User: The target is a DMSO reductase family type II enzyme chaperone from Pseudomonadota: MTAAHAPPMPAVARAEARGSIYRLAAAALGYPLAETQQAFADGRFHQSLDDAWQRLSGEPWPRLAPSASLTDLEVGYMATFIHGDKGKPRVPLVANAYPDLLAGLSPGSYLLNVQAFYRHFGLTAALGDEGLKDEPDHLVAMLEFCALLCHLERRALEGDADVSPYRRAQRDFLARCLGPLLHAVRESYARQRDLGLDATLEHLIETLPDWADRQCRALEAEVGPCPDPGSSKATPDTASQPLWD

The starting binder is a nanobody: EVQLVESGGGLVQPGGSLRLSCAASRFLFSIEVMYWVRQAPGKGLEWVSEIFGVAGFTKYPDSVKGRFTISRDNAKNTLYLQMNSLRPEDTAVYYCAAELDGALVPPGEPPDYRGQGTLVTVSS

The two are predicted to dock like this:
Amino acid sequence: MTAAHAPPMPAVARAEARGSIYRLAAAALGYPLAETQQAFADGRFHQSLDDAWQRLSGEPWPRLAPSASLTDLEVGYMATFIHGDKGKPRVPLVANAYPDLLAGLSPGSYLLNVQAFYRHFGLTAALGDEGLKDEPDHLVAMLEFCALLCHLERRALEGDADVSPYRRAQRDFLARCLGPLLHAVRESYARQRDLGLDATLEHLIETLPDWADRQCRALEAEVGPCPDPGSSKATPDTASQPLWD
Amino acid sequence: EVQLVESGGGLVQPGGSLRLSCAASRFLFSIEVMYWVRQAPGKGLEWVSEIFGVAGFTKYPDSVKGRFTISRDNAKNTLYLQMNSLRPEDTAVYYCAAELDGALVPPGEPPDYRGQGTLVTVSS
């Protein structure tokens, strides 16, 4: 028998790090607040994100110059995610603004599918004006939902309970909802010039799509590939059926 | 050090309403899940509601669902609990609470950080 040695990075610590990245990303991509700009400026945000990023990827999060003021942060945010032409933001943060993501569903049907994910875990999506009020398909809501799933996974691990439902939900939501939206946002942003977006927000947009793909692949290695939509074992179809048991 | 200060408690008749507030400081309020918990006389702490940071997802136990509404104002670092259709069994000290820095709240246990509480008395 081989000698005992330290285990690999524990699943609890990985779930925690993943959840931290989701929560920090959601906070950064929400409408700018004074405390967020202060956390960029004093290094608290970088420290938290770098710690979680290194634990999962082994690479540091880059040191990025923060916006000089809350006003500068707001101006870049507004120019990128709020303002645009013909009543559409230059870089929309809602999935229904990207027709290719809907996979042939109407915008209403897509929203019901996203809400079914939330409802399965006892959440009511807020009807808020931060893109959450009537927008359950907003990137921030999706990021925070994934943070909740990581939290539930960690609790199950610490209680020696079945983690598979939480891992399958993360896999399915990443593959069907969050991942595609992250890729669409990055592609939309790549077509823009000189919007003045904060460097941290820009780097999150540029980096998170590939990171999310890696998280999805890691989950598939543990709980199997994401089923095709419409399978009886898949995430909710158009009917109100049980999801992850 | 985290500071959480509750206010808005008081005496109210059954069927009445109250709105509690919690002023939060010395942490990144907008990224944290916030909670209301309560302790009735002679009883343990009971989870009453929770609300997520920016997205504002909420959860309630059946005992208060439909009567209580948690909300937050991240620009003011303030948490709220709107309590309607109050009943004598809602009599308790109410605490604003959080678990910070990505820490988890263990199953069946309260968050580690809470304020001094505000007393709500529903007298029949």
């Amino acid at each position: 028998m081989t000698a005992a040695h330290a285990p690999p990075m524990p699943a609890v610590a990985r779930a925690e790090a993943r959840g931290s990245i989701y929560r920090l990303a959601a906070a950064a991509l929400g409408y700018p607040l004074a405390e967020t700009q202060q956390a960029f400026a004093d290094g608290r945000f970088h420290q938290s994100l770098d710690d979680a990023w290194q634990r999962l990827s082994g690479e540091p999060w880059p040191r990025l110059a923060p916006s000089a003021s809350l006003t500068d942060l707001e101006v870049g945010y507004m120019a990128t995610f709020i303002h645009g032409d013909k009543g559409k933001p230059r870089v929309p943060l809602v999935a229904n603004a990207y027709p290719d993501l809907l996979a042939g569903l109407s915008p209403g049907s897509y929203l019901l599918n996203v809400q079914a994910f939330y409802r399965h875990f006892g959440l009511t999506a807020a009807l808020g004006d931060e893109g959450l009020k009537d927008e359950p398909d907003h990137l921030v809501a999706m990021l925070e939902f994934c943070a909740l799933l990581c939290h539930l996974e960690r609790r199950a691990l610490e209680g020696d309970a079945d983690v598979s439902p939480y891992r399958r939900a993360q896999r399915d939501f990443l593959a069907r909802c969050l991942g595609p939206l992250l890729h669409a946002v990055r592609e939309s942003y790549a077509r823009q010039r000189d919007l003045g977006l904060d460097a941290t927000l820009e780097h999150l947009i540029e980096t998170l799509p590939d990171w999310a793909d890696r998280q999805c692949r890691a989950l598939e290695a543990e709980v199997g590939p994401c089923p095709d939509p419409g399978s009886s074992k898949a995430t909710p179809d158009t009917a109100s059926q049980p999801l992850w048991d | 050090e985290v500071q959480l200060v509750e206010s808005g408690g008081g005496l109210v008749q059954p069927g009445g309403s109250l709105r509690l507030s919690c002023a939060a400081s010395r942490f990144l309020f907008s990224i944290e899940v916030m909670y209301w918990v309560r302790q009735a006389p002679g009883k343990g702490l009971e989870w009453v509601s929770e609300i997520f940071g920016v997205a504002g997802f909420t959860k309630y136990p059946d005992s208060v669902k439909g009567r209580f509404t948690i909300s937050r104002d991240n620009a003011k670092n303030t948490l709220y609990l709107q309590m309607n259709s109050l009943r004598p069994e809602d009599t308790a000290v109410y605490y604003c609470a959080a678990e910070l820095d990505g820490a988890l709240v263990p199953p069946g246990e309260p968050p580690d950080y809470r304020g001094q509480g505000t007393l709500v008395t529903v007298s029949s």

Where does it sit?

Expert: On a mostly helical surface that includes target R23, A27, E35 and the stretch from V140 to R154, beside a loop carrying L123 and T124. The binder's CDR2 lies around target E144 and that loop, CDR1 reaches target L24, E35 and A39, and CDR3 meets target H151. Numbering is sequential along each chain, not an antibody scheme. All structures and outcomes here are computed predictions, plausible but not verified by measurement.

User: Is the candidate with G53R and L104F predicted to bind more strongly?

Expert: No, it appears to bind more weakly, so the start remains the incumbent. Binder R53 only grazes target A27 and E144, while position 104 leaves target H151 for R44 and S48. The pose shifts, and binder V54 loses its backbone hydrogen bond to target E144. That disturbance may outweigh new packing by binder F29.

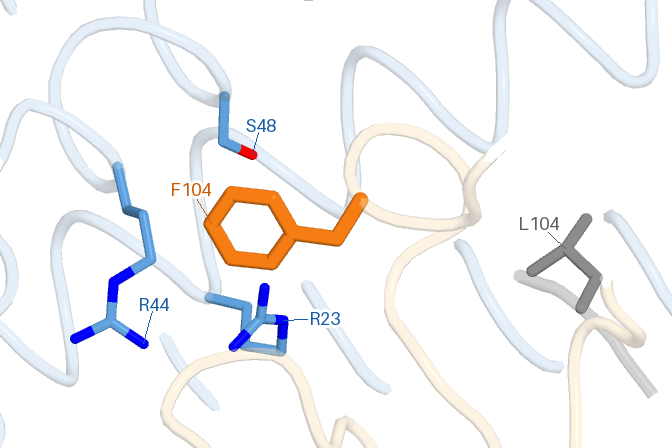
L104F near target R23, R44 and S48, with the old binder laid onto the new pose, the old side chain gray, the new one orange and target residues blue. Here and below, any dashes link polar atoms that lie close in one sampled model; the discussion ignores those that don't recur across predictions.

User: Could V33F with F52S give the binder a tighter predicted hold?

Expert: Yes, a far tighter hold is predicted, and this becomes the incumbent. Binder V33 has no lasting contact, whereas F33 rests against target R23, A147 and L148. Binder position 52 trades packing on target L148 for a hydrogen bond to E144. The changes may be complementary, with one ring taking over the nonpolar patch as the other gives way to a small polar group, but neither is tested alone.

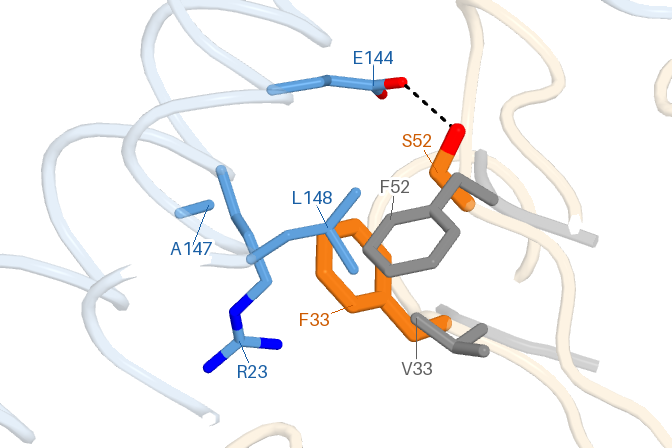
F52S and V33F with target R23, E144, A147 and L148.

User: For predicted binding, is F57K with G102H an upgrade or a downgrade?

Expert: A large predicted downgrade. In the incumbent, binder F57 nestles among target Y118, L123, A141, E144, F145 and L148, while binder G102 only brushes target R23. The candidate cannot be placed reliably, so its contacts are unknown. A charged lysine probably suits that largely hydrophobic pocket poorly.

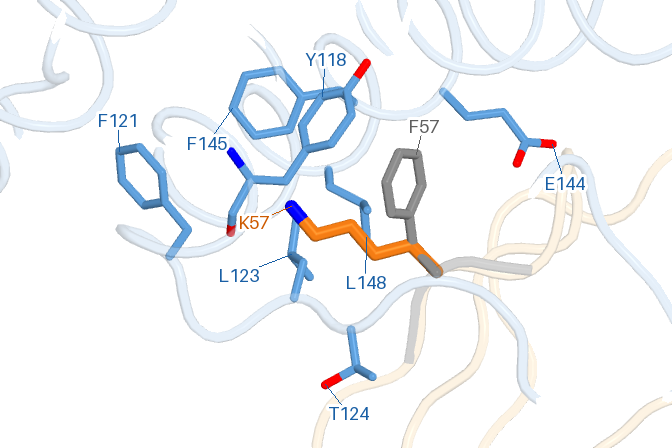
F57K laid onto the earlier design's pose, with target Y118, L123, F145 and L148.

User: Would G53H with A103K be preferred over the incumbent?

Expert: No, the incumbent is predicted to bind better. Binder H53 keeps glycine's backbone hydrogen bond to target E144, adds bonds to E144 and the R23 backbone, and presses against A27. Binder position 103 swaps a glancing contact with target R154 for a salt bridge to E16. These apparent gains do not explain the result.

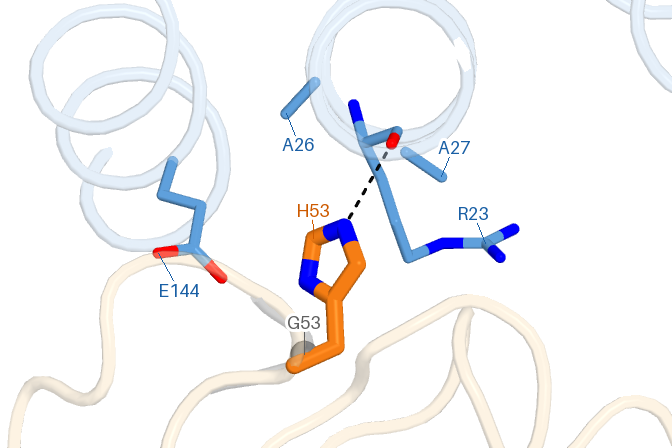
G53H with target R23, A26, A27 and E144.

User: Is V54I with G102P predicted to bind more strongly?

Expert: No, it appears comparable, and the incumbent stays. Like valine, binder I54 lies against target A27 and V140 and bonds to E144 through its backbone, so the site seems to accept a slightly larger aliphatic group. Binder P102 gives up only a faint contact with target R23.

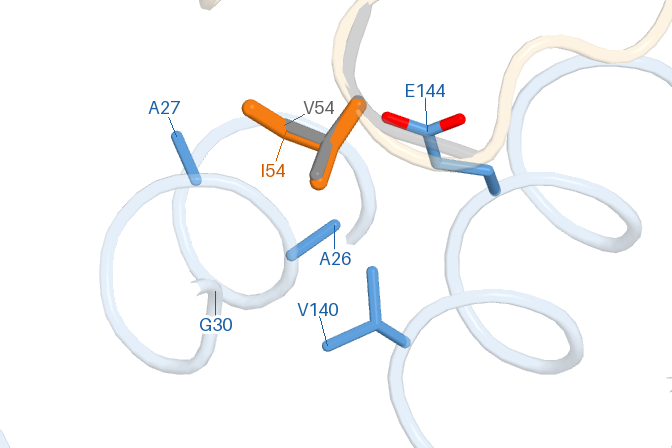
V54I with target A27, V140 and E144.

User: Could F33D with S52K tighten the modelled hold?

Expert: No, the predicted hold is far looser. The incumbent sets binder F33 against target R23, A147 and L148 and bonds binder S52 to target E144, while the candidate has no dependable pose. Opposite charges might seem attractive near target R23 and E144, but they probably cannot replace a ring's packing and a serine's compact fit.

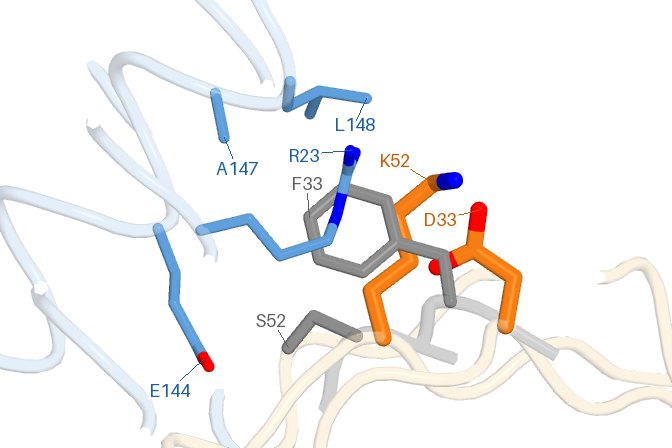
F33D and S52K with target R23, E144, A147 and L148.

User: Is F29L with F33Y an expected upgrade or downgrade for binding?

Expert: A large downgrade is expected. Binder F29 has a backbone hydrogen bond to target E35, which L29 scarcely reaches. Binder Y33 keeps the ring's contacts, adding target H151 and a hydrogen bond to the L148 backbone. Leucine may alter the shape of CDR1, or the hydroxyl may be costly to bury; this pair cannot separate the two.

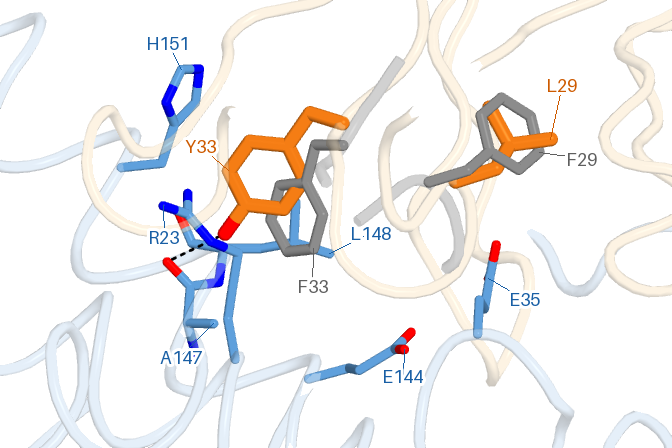
F33Y and F29L with target R23, E35, L148 and H151.

User: Would V54N with L100W be preferred for engaging the target?

Expert: No, the incumbent has better computed binding. Binder N54 retains the backbone bond to target E144 and adds a hydrogen bond to the A26 backbone, but loses valine's packing against A27 and V140. Binder W100 skims target R23, where leucine makes no regular contact. The lost nonpolar packing is a plausible cause, though tryptophan may contribute.

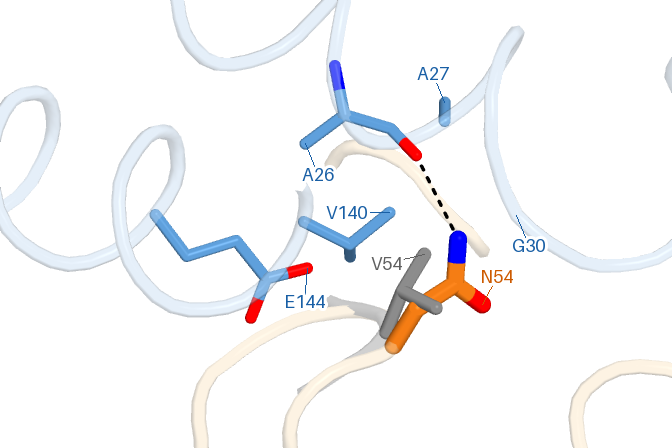
V54N with target A26, A27, V140 and E144.

User: Is the candidate with S52N and T58Q predicted to bind more strongly?

Expert: No, it appears to bind more weakly. Binder S52 hydrogen-bonds to target E144, whereas N52 hardly meets it. Binder Q58 preserves threonine's backbone pairing with target T124 and adds another bond there. Suspicion therefore falls on position 52, where the length and geometry of a polar group seem to matter.

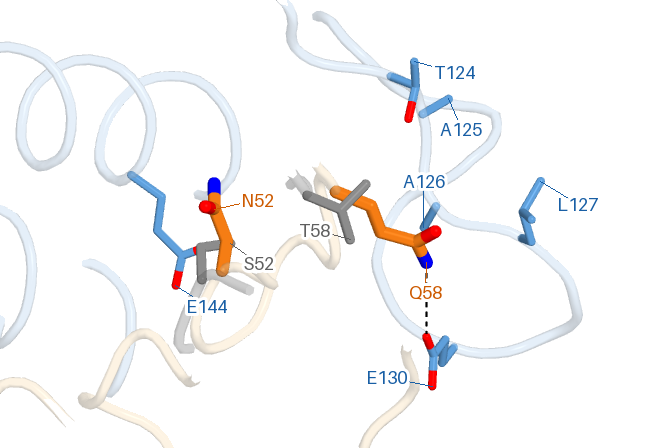
T58Q and S52N with target T124, A126 and E144.

User: Could L28I with F57P give a tighter predicted hold?

Expert: No, a much looser one is predicted. In the incumbent, binder L28 lies against target E35 and A39, and binder F57 fills the pocket around target Y118 and F145. No trustworthy pose emerges for the candidate. Proline is the likelier problem, since it lacks the aromatic bulk and constrains the backbone beside binder T58.

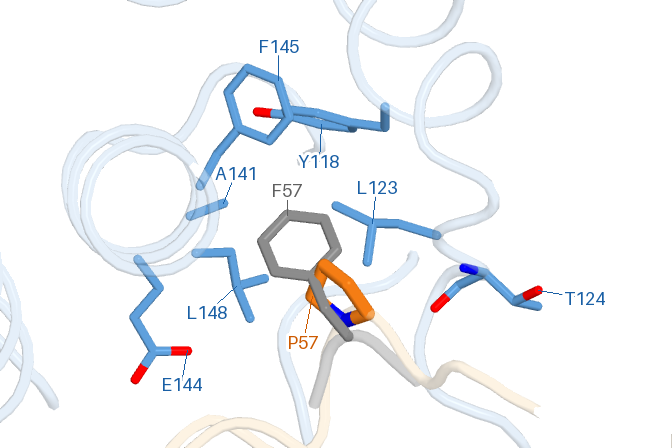
F57P laid onto the earlier design's pose, with target Y118, L123, F145 and L148.

User: For modelled binding, is G53V with G102A an upgrade or a downgrade?

Expert: Neither; it is a predicted sideways move and is not kept. Binder V53 preserves the backbone bond to target E144, and binder A102 sheds a marginal contact with target R23. Elsewhere, binder S30 gains bonds to target E35 while binder A55 loses packing against target E144. Glycine is apparently not essential at position 53.

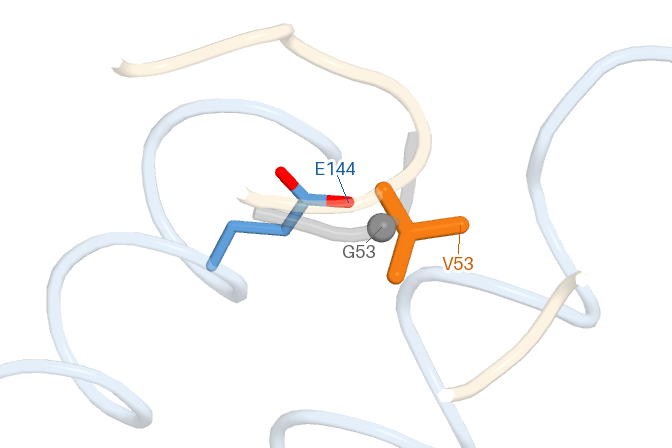
G53V with target E144.

User: Would L28I with A103G be preferred over the incumbent?

Expert: No; neither is predicted to bind better, so the incumbent stays. Binder I28 keeps target A39 but loses E35, and binder position 103 moves its light touch from target R154 to H151. Target E144 gains packing from binder F33 but loses packing from binder A55 and its bond to binder G53. The tolerance of L28I here also points to F57P as the earlier liability.

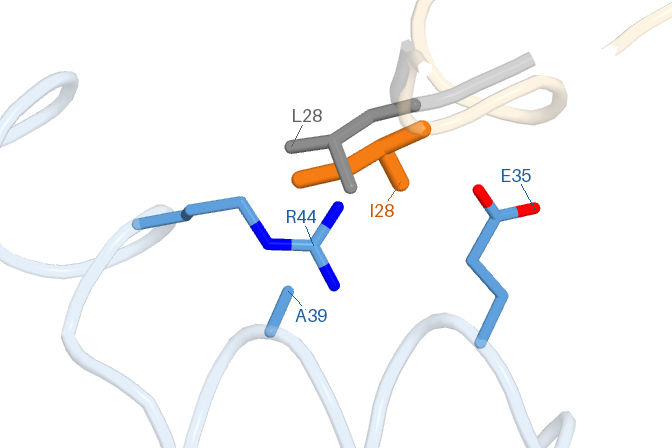
L28I with target E35, A39 and R44.

User: Is E99D with L100I predicted to bind more strongly?

Expert: No, it appears comparable, and neither change is kept. Binder E99 only brushes target R23, while D99 forms a hydrogen bond to target H151 and a salt bridge to R154. Binder position 100 stays disengaged. The new polar contacts may merely repay the cost of shedding water.

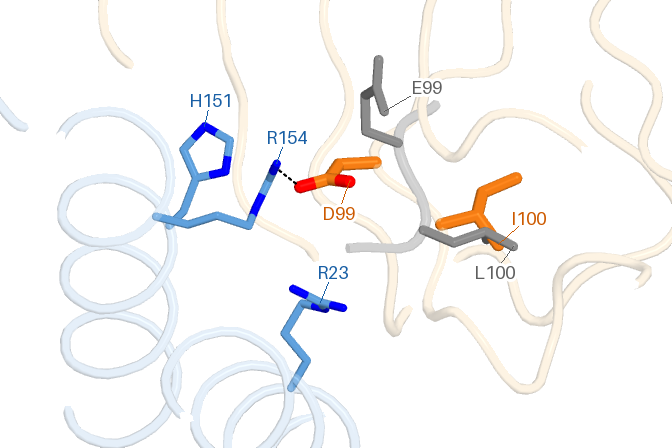
E99D and L100I with target R23, H151 and R154.

User: Could E32A with A103G tighten the computed hold?

Expert: Yes, a tighter hold is predicted, making this the incumbent. Binder A32 gives up glutamate's salt bridge to target R23, and binder position 103 grazes target S48 instead of R154. Binder I31 gains a backbone bond to target R23, and binder F33 gains target E144 and W244, although binder I31 and F57 each lose some packing. Since A103G also appears in a level candidate, E32A may be what matters, perhaps by letting CDR1 settle differently, but it is not isolated.

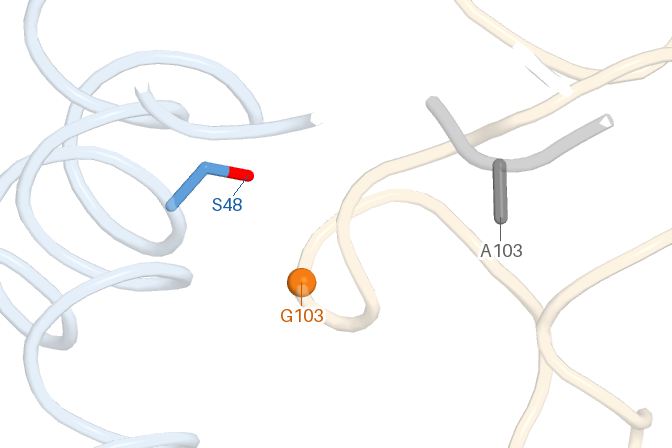
A103G near target S48, with the old binder laid onto the new pose.

User: Is G103N with P111T an upgrade or a downgrade in predicted binding?

Expert: A predicted upgrade, and both changes carry forward. Where glycine hardly reaches target S48, binder N103 bonds to it through the backbone, hydrogen-bonds to target S20 and rests against S20 and A52. Binder position 111 has no stable contact before or after, and binder K59 loses target A239 and S240. Better anchoring of CDR3 is the likely reason, though an indirect effect of P111T is possible.

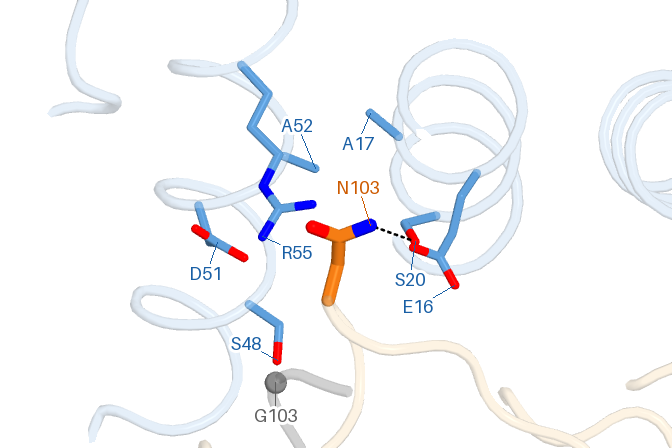
G103N with target S20, S48 and A52.

User: Would G53H with F57I be preferred for engaging the target?

Expert: No, the incumbent is predicted to bind far better. Binder I57 retains target L123 and L148 but loses the ring's contacts with Y118, A141, E144 and F145. Binder H53 replaces glycine's backbone bond to target E144 with other bonds to E144 and R23. An underfilled pocket probably hurts, and histidine may add to the cost, as it also appears in an earlier losing candidate.

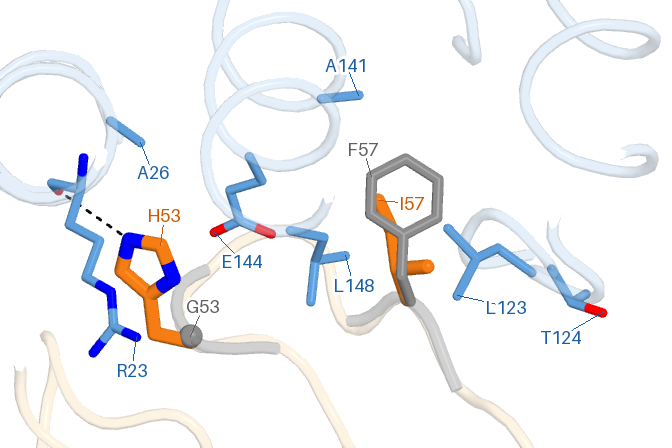
F57I and G53H with target R23, L123, E144 and L148.

User: Is L28Q with S52R predicted to bind more strongly?

Expert: No, it appears to bind much more weakly. Binder Q28 meets target E35 as leucine does. Binder R52 still touches target L148 but loses serine's hydrogen bond and packing with E144. Binder F33 and F57 both lose target L148, and binder I31 loses target L24, suggesting that arginine crowds the center of the interface.

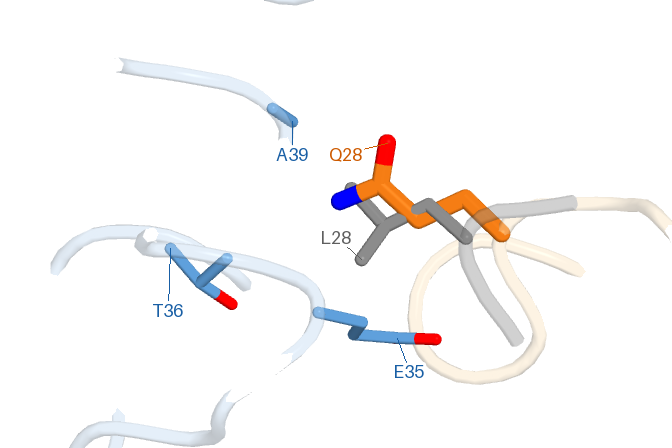
L28Q with target E35, T36 and A39.

User: Which candidate ranks best overall?

Expert: The one carrying E32A, V33F, F52S, A103N (by way of glycine) and P111T, which is predicted to bind far better than the start, with a confidently modelled interface.

Its sequence is: EVQLVESGGGLVQPGGSLRLSCAASRFLFSIAFMYWVRQAPGKGLEWVSEISGVAGFTKYPDSVKGRFTISRDNAKNTLYLQMNSLRPEDTAVYYCAAELDGNLVPPGEPTDYRGQGTLVTVSS

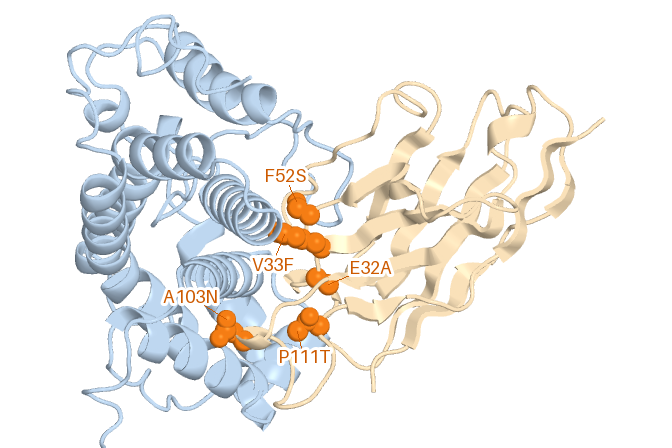
The whole final complex, with the target pale blue, the binder pale orange and side chains that differ from the start as orange spheres.

User: What does this target want from a binder?

Expert: The predictions favor phenylalanine at binder position 57, in the pocket lined by target Y118, L123 and F145, and at binder position 33, against target R23, A147 and L148. They favor a small serine at binder position 52, which joins the backbone of binder residues 53 to 55 in bonding to target E144, and valine or isoleucine at binder position 54, against target A27 and V140. Around this core, the favored design pairs its T58 backbone with target T124, has alanine at binder position 32, and reaches target S20 and S48 with binder N103.

Because changes come in pairs, individual preferences are inferences. The predictions disfavor candidates that remove either ring, put asparagine or a long basic residue at binder position 52, make 54 polar, place arginine or histidine at 53, or combine F29L with F33Y. Extra hydrogen bonds and salt bridges do not reliably help, so the predictions favor preserving the aromatic packing and the close fit around target E144 first.